A phenylalanine on an exposed strand lies at the center of this site on a bacterial nucleotidyl transferase of the AbiEii/AbiGii toxin family. Other hydrophobic side chains surround it, and charged residues line the edges. The starting design is a 65-residue minibinder that lays two helices across this surface.

Target sequence: MLAGGTGLALQLGHRLSEDFDFFRTDKFNVQRLHPDLKKISSYRTLQEDEHTLTIFMEGVKISFFCVVDPFIFKTVEYPIFFLANIQDIALMKLIAISSRGSRKDFIDLQTILRHGYRLQDLLNLIPKKYGKERGNTYHILKSLTYFDDAEKEPMPRMLEPFNWKECRNNFIRLSHSLVLP

Starting binder sequence: STVEIIREVLEMLRFWMRFNESVLEEVSRRSGEDAEEIAATLRRQLRRHGRLEKRLERFLEREAQ

Predicted complex (target, then binder):
């Protein structure tokens, strides 16, 4: 299943995405990929744990994720693969912002909101996808107005007009009206 | 199986490459320094993806024998 920034860019066409993020929903030890990967080409391992393998092969950053949290929306079917629903991607972006707020994550979430999704509705869905333990909505709310780490990163290559200052101001404004679920 | 995971990666890569080729065509019709940089970035990205595609194809061809 394709999700993350590349899965969103395929659906919204708003920016270039260089990373290839491959998500699985079944139990799988991603480390078992190494024997086959070694037969394909040389690569560097950038990150590895029980559920994540990120490599750099042929100049491409590729991540394999085993996700424990369910996708709660119907996937988008393509002839040969599935795309995560935009709403599931949005919930994943909210979690990513709460742990490490990258500039791309804010841009992606802002773009999702521009397509008619309401931030309050998304926040209300966090407990359903992640539960109370993994979905700390108070921490998410506070993280939505913390831009220091994101602002250290360059702007990605946008395919449509995008104003970072307007993005910041929108999240600040929205945070004042959000109600914790 | 791990081989089927690699097959899925190849199919998604091919689809992503076709998508980006269409984006490159659209951007190439635009003028300006930004459009030129986007096109250059896409061409570099597509070349890297093409090399990766060939490696994946070779692996899967050998595994099918």
């Amino acid at each position: 299943m394709l999700a993350g920034g590349t899965g969103l860019a395929l659906q919204l066409g708003h920016r270039l995405s260089e990373d290839f993020d491959f998500f699985r929903t079944d139990k799988f030890n991603v480390q078992r990929l190494h024997p086959d990967l070694k037969k394909i080409s040389s690569y560097r391992t950038l990150q590895e744990d029980e559920h994540t393998l990120t490599i750099f092969m042929e100049g491409v950053k590729i991540s394999f994720f085993c996700v424990v949290d369910p996708f709660i929306f119907k996937t988008v079917e393509y002839p040969i693969f599935f795309l995560a629903n935009i709403q599931d991607i949005a919930l994943m972006k909210l979690i990513a912002i709460s742990s490490r707020g990258s500039r791309k994550d804010f841009i992606d979430l802002q773009t999702i909101l521009r397509h008619g999704y309401r931030l309050q509705d998304l926040l209300n869905l966090i407990p359903k996808k992640y539960g109370k333990e993994r979905g700390n909505t108070y921490h998410i709310l506070k993280s939505l107005t913390y831009f220091d780490d994101a602002e250290k990163e360059p702007m990605p290559r946008m395919l449509e007009p995008f104003n970072w200052k307007e993005c910041r101001n929108n999240f600040i404004r929205l945070s004042h009206s959000l109600v914790l679920p | 199986s791990t081989v089927e995971i690699i097959r899925e990666v190849l199919e998604m890569l091919r689809f992503w490459m076709r998508f980006n080729e269409s984006v490159l065509e659209e951007v190439s019709r635009r003028s300006g320094e930004d459009a030129e940089e986007i096109a250059a970035t896409l061409r570099r990205q597509l070349r890297r993806h093409g090399r990766l595609e060939k490696r994946l194809e070779r692996f899967l061809e050998r595994e099918a024998q």

All structures and effects on binding described here are computed, and none is measured. Each variant carries mutations in the binder and is compared with the running best, initially the starting design.

## Variant 1: E8D, E11D

E8D and E11D, both in helix 1, are predicted to leave binding about the same. The shorter D8 loses the salt bridge to target R24 and only grazes F22, the central phenylalanine, while D11 still meets target I80. Binder W16 gains a hydrogen bond to the backbone of target S17. The R24 bridge appears dispensable, and the running best is unchanged.

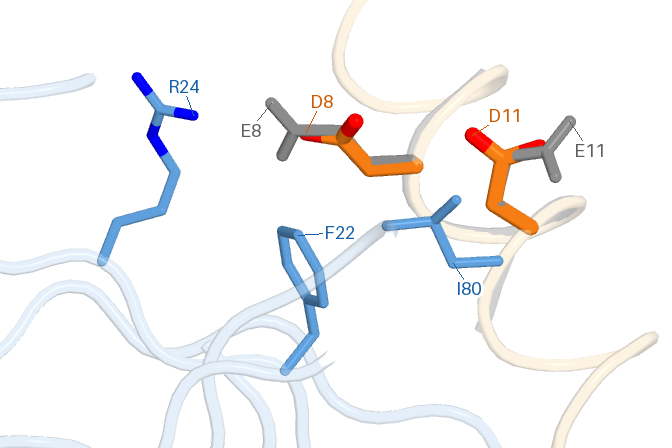
E8D and E11D are shown near target F22, R24 and I80, with old side chains in gray, new ones in orange and target residues in blue. In every panel, a dashed line is a polar contact in that particular model; the text goes by what most predictions agree on, which may be fewer bonds.

## Variant 2: I6Q, M12I, L52K, R62M

Together, I6Q, M12I, L52K and R62M are predicted to impair binding severely. The variant cannot be placed reliably, so only the old contacts offer clues. Binder I6 lies against target I40, M12 reaches a pocket including F20, F22 and F81, L52 covers M57 and V60, and R62 hydrogen-bonds to the K39 backbone. Putting glutamine and lysine on hydrophobic patches is a plausible cost, though no single mutation can be blamed. All four are discarded.

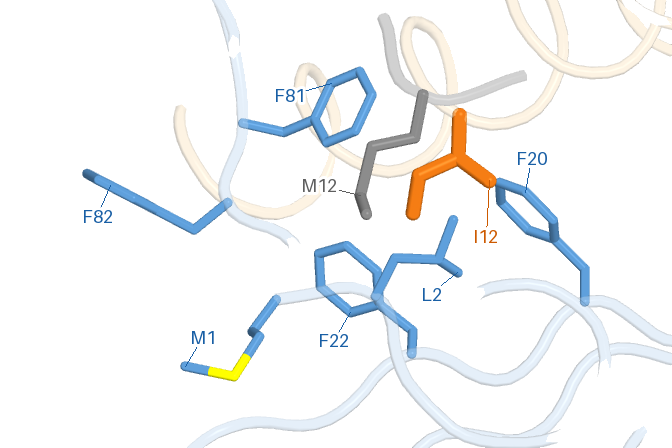
M12I is overlaid on the earlier design's pose, beside target M1, L2, F20, F22, F81 and F82.

## Variant 3: E8K, L56R

The pair E8K and L56R is predicted to destabilize the complex greatly, and its pose is uncertain. E8K would put a positive charge beside target R24, and L56R would replace a hydrophobic partner of target I40 with a charged one. Either could be responsible, and neither is kept.

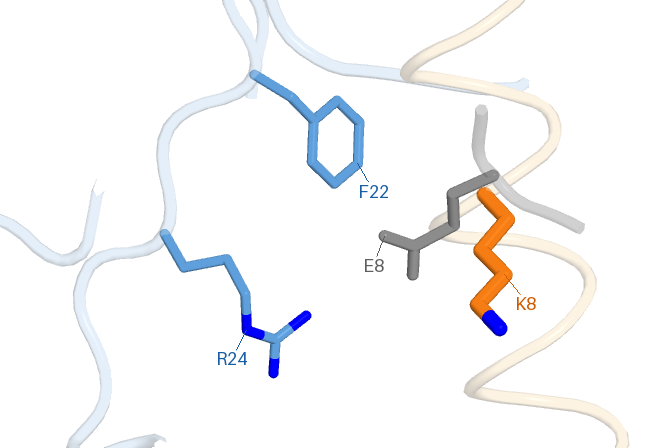
E8K is overlaid on the earlier design's pose, near target F22 and R24.

## Variant 4: T2I, F19Y

With T2I and F19Y, predicted binding is essentially unchanged. Lacking a hydroxyl, binder I2 gives up the hydrogen bond to target D36. It also leaves target F28 but stays against R32 and L33. Binder Y19 meets target L10 as the phenylalanine does. Both helix 1 positions seem tolerant, and the starting design remains the running best.

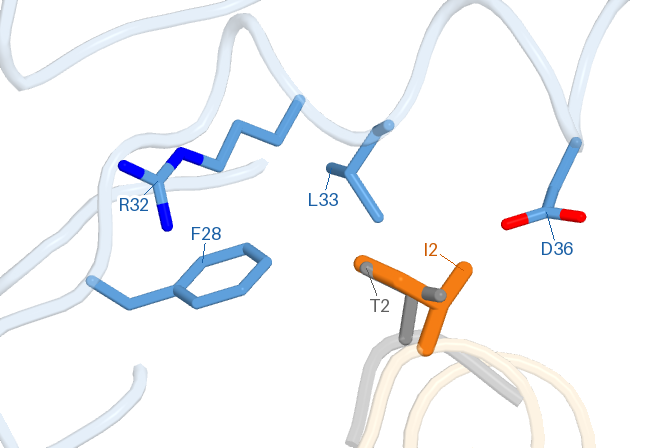
T2I is shown with target F28, R32, L33 and D36.

## Variant 5: E11Q, F19W

E11Q and F19W have little predicted effect on binding. Binder Q11 only brushes target I80, while the larger W19 extends from target L10 to G13. The hydrogen bond from binder W16 to the target S17 backbone appears again. These added contacts bring no net benefit, and the mutations are dropped.

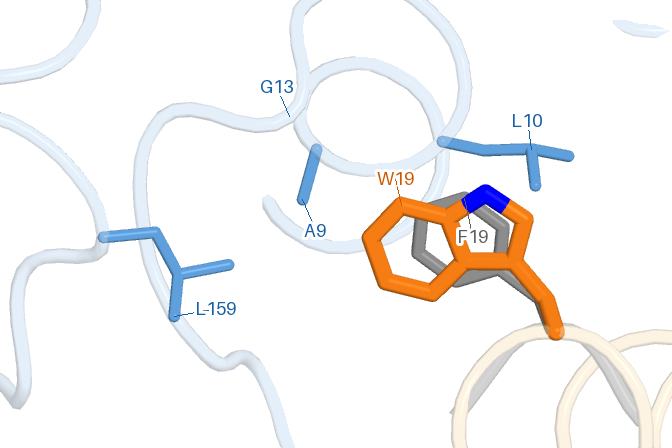
F19W is shown with target A9, L10, G13 and L159.

## Variant 6: E11D, I38Y, L42G, L56M

Combining E11D, I38Y, L42G and L56M is predicted to impair binding. In the running best, I38, T41 and L42 of binder helix 2 gather around target L16. Here Y38 and T41 meet target R157 instead, and G42 has no side chain to offer. Binder M56 still reaches target I40, while D11 is nearly clear of I80. Uncovering L16 is a likely cause, perhaps compounded by glycine's poor helix propensity. The variant is set aside.

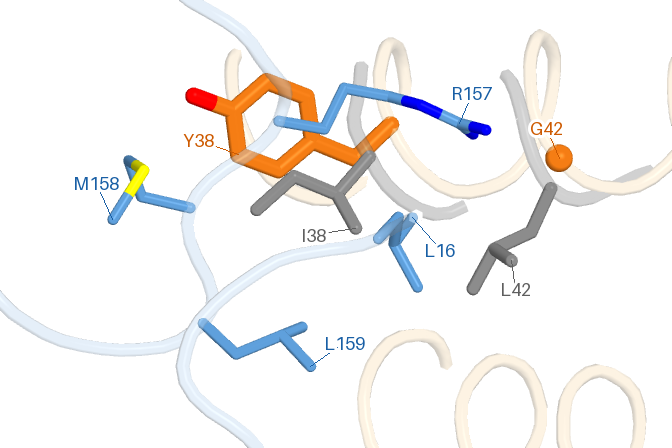
I38Y and L42G are shown with target L16, R157, M158 and L159.

## Variant 7: I5Y, V9Y, E37D, R48S

The set I5Y, V9Y, E37D and R48S is predicted to destabilize the complex. Binder Y5 and Y9 keep the old contacts around target F64 and add F22 and I62, respectively. Binder D37 retains the salt bridge to target R157, but S48 loses the hydrogen bond to the G59 backbone, and binder R44 comes near the like-charged R157. That repulsion, or crowding by two tyrosines, may outweigh the extra contacts. The running best stands.

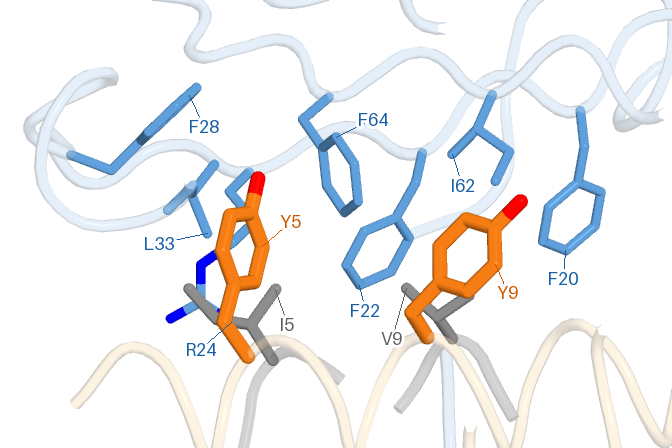
I5Y and V9Y are shown with target F20, F22, R24, F28, L33, I62 and F64.

## Variant 8: I38V, F59Y

Predicted binding holds roughly steady with I38V and F59Y. The shorter binder V38 keeps target L16 but no longer reaches L159. Binder Y59 preserves the contacts with target D36, K39 and I40 and adds a hydrogen bond to D36, while W16 gains contacts with target A9 and the S17 backbone. Gains and losses may cancel, and neither mutation is retained.

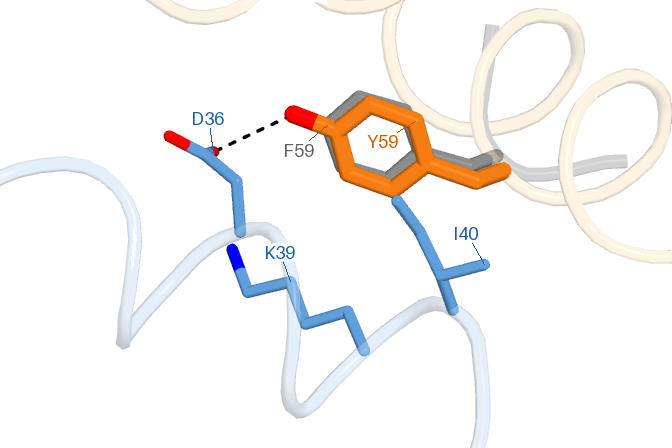
F59Y is shown with target D36, K39 and I40.

## Variant 9: E33P, H49N

E33P and H49N, both in helix 2, are predicted to improve binding. Position 33 has no lasting contact with the target before or after, and N49 largely withdraws from target V60. Binder E37 now also rests against target R157, while E8 loses its bridge to R24. These contacts do not explain the gain. The variant becomes the running best.

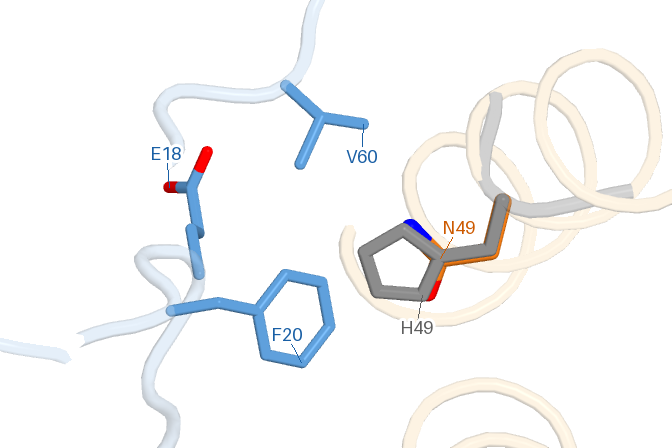
H49N is shown with target E18, F20 and V60.

## Variant 10: M12A, R48N

M12A with R48N is predicted to stabilize the complex further. Binder A12 keeps target F22 and F81 but gives up L2 and F20. Binder N48 stays against target G59 but loses the arginine's backbone hydrogen bond and its salt bridge to E18. Elsewhere, binder R7 gains contact with target I80, and I38 with R157. A smaller residue at 12 may let helix 1 settle closer to the aromatic pocket, although its effect is not separated from that of R48N. Both are carried forward.

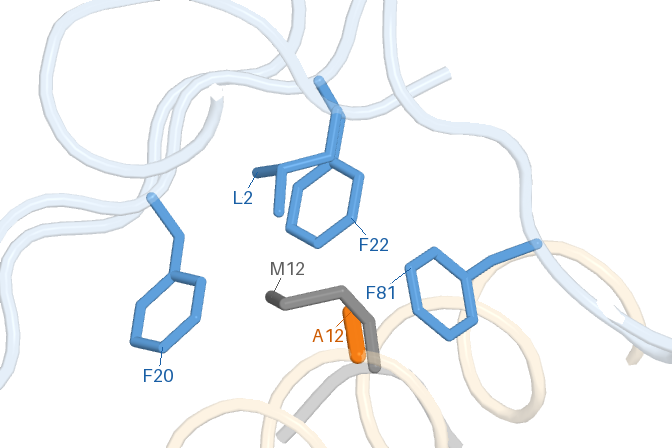
M12A is shown with target L2, F20, F22 and F81.

## Variant 11: I5V, R7A

I5V and R7A are predicted to be about neutral for binding. Binder V5 loses target R24 but keeps the hydrophobic F28, L33 and F64, and A7 scarcely reaches target I80. The lost contacts appear to matter little. Variant 10 remains the running best.

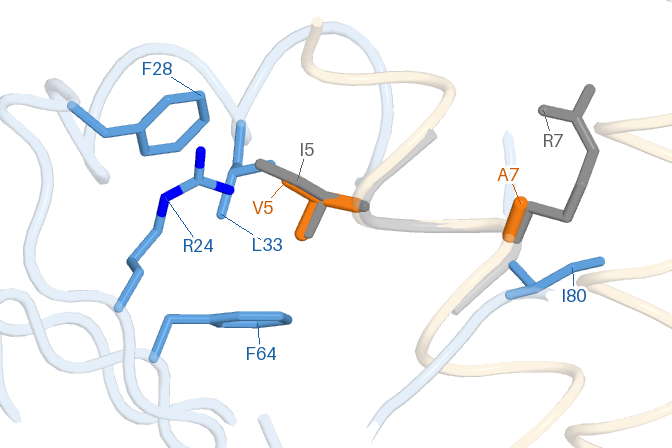
I5V and R7A are shown with target R24, F28, L33, F64 and I80.

## Variant 12: E11L, L13P, R55K, F59L

Introducing E11L, L13P, R55K and F59L is predicted to impair binding drastically, with no dependable pose. In the running best, binder E11 meets target I80 and F81, L13 meets F20, R55 forms a salt bridge with E58, and F59 covers K39 and I40. Proline in the middle of helix 1 is a natural suspect because it breaks backbone hydrogen bonding, but the other mutations may contribute. None is adopted.

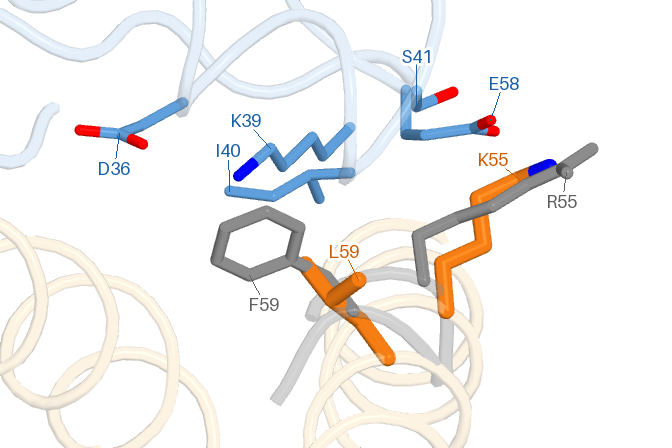
R55K and F59L are overlaid on the earlier design's pose, beside target D36, K39, I40, S41 and E58.

## Variant 13: E11V, I38V

E11V plus I38V is predicted to destabilize the complex sharply. Binder V11 still touches target I80 and F81, while V38 keeps L16 but loses R157 and L159. The contacts hardly account for so large a drop. Because I38V is tolerated in variant 8, the loss of a polar side chain at 11 may matter more, though the backgrounds differ. Both mutations are rejected.

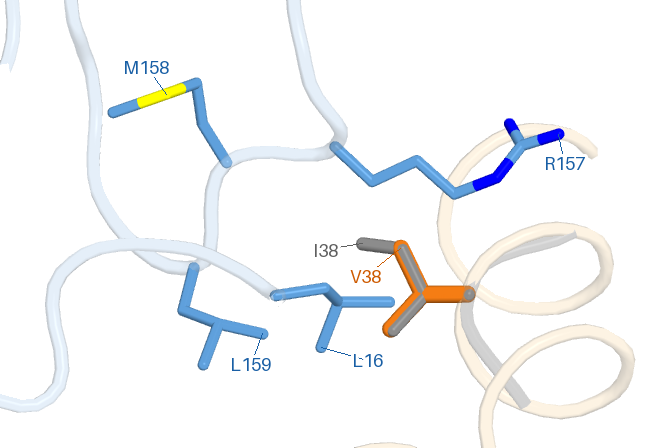
I38V is shown with target L16, R157, M158 and L159.

## Variant 14: I5V, L13V, F15V, E26R

The helix 1 mutations I5V, L13V, F15V and E26R are predicted to improve binding. Binder V5 again loses only target R24, V13 keeps F20, and V15 keeps L10, Y78 and F81. Position 26 stays away from the target. New contacts form between binder F19 and target A9, and between binder L52 and target I62. Smaller side chains may allow a closer fit, but the credit belongs to the group, which becomes the running best.

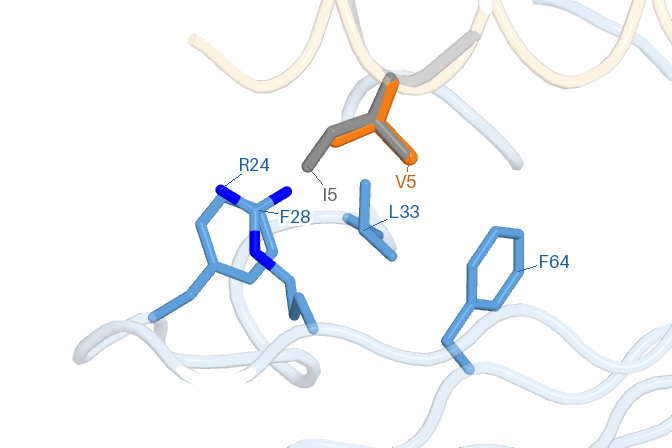
I5V is shown with target R24, F28, L33 and F64.

## Variant 15: E11Q, F59M

E11Q and F59M leave predicted binding much as it is. In the running best, binder E11 hydrogen-bonds to the backbone of target I80 and F81. Q11 still touches both but loses those bonds and the contact with P79. Binder M59 covers the same target residues as the phenylalanine, while binder E63 nears the like-charged target D36. Neither mutation is kept.

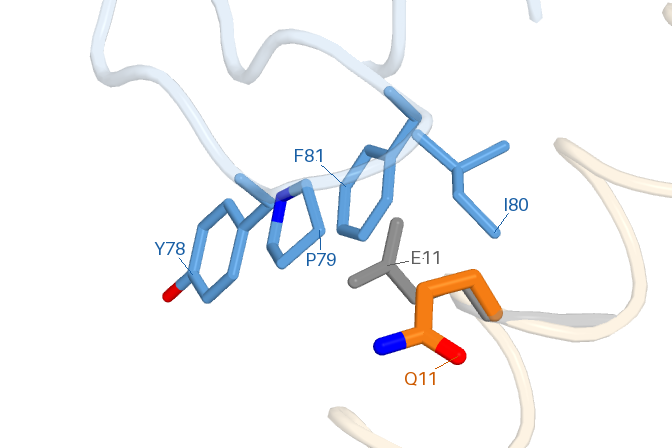
E11Q is shown with target Y78, P79, I80 and F81.

## Final design

The best design overall is variant 14, which carries I5V, M12A, L13V, F15V, E26R, E33P, R48N and H49N. It is predicted to bind far better than the starting design, and its interface is modelled with confidence.

Final binder sequence: STVEVIREVLEAVRVWMRFNESVLERVSRRSGPDAEEIAATLRRQLRNNGRLEKRLERFLEREAQ

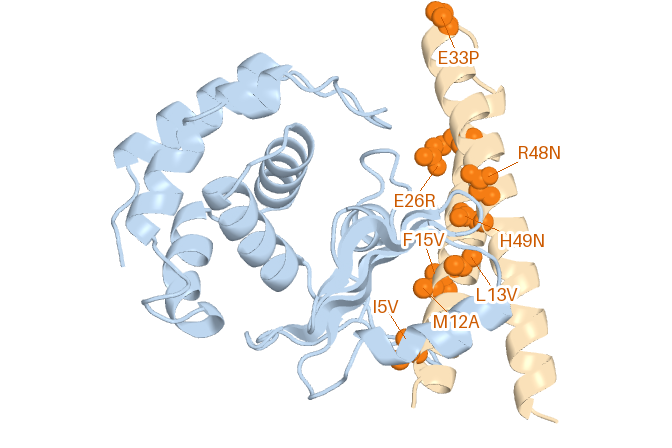
The final complex is shown with the target in pale blue, the binder in pale orange and the side chains that differ from the start as orange spheres.

## What the predictions favor

Along helix 1, the predictions favor compact hydrophobic side chains at binder positions 5, 9, 12, 13 and 15, facing target F20, F22, F28, F64 and F81. Binder W16 and F19 supply larger rings near target A9 and L10. Position 11 appears to suit a polar residue, with glutamate reaching the backbone of target I80 and F81.

Along helix 2, the favored design keeps aliphatic residues at binder 38 and 42 around target L16, at 52 against V60 and I62, and at 56 against I40. Position 59 accepts phenylalanine, tyrosine or methionine. At the edges, binder E37 pairs with target R157, R44 with E18, and R51 and R55 with E58, although these bridges are not tested in isolation.

Because mutations are made in groups, the warnings are inferences. The predictions disfavor charged or polar residues on the hydrophobic contacts at binder 6, 52 and 56, lysine at 8, paired tyrosines at 5 and 9, aliphatic residues at 11, proline within helix 1, and uncovering target L16.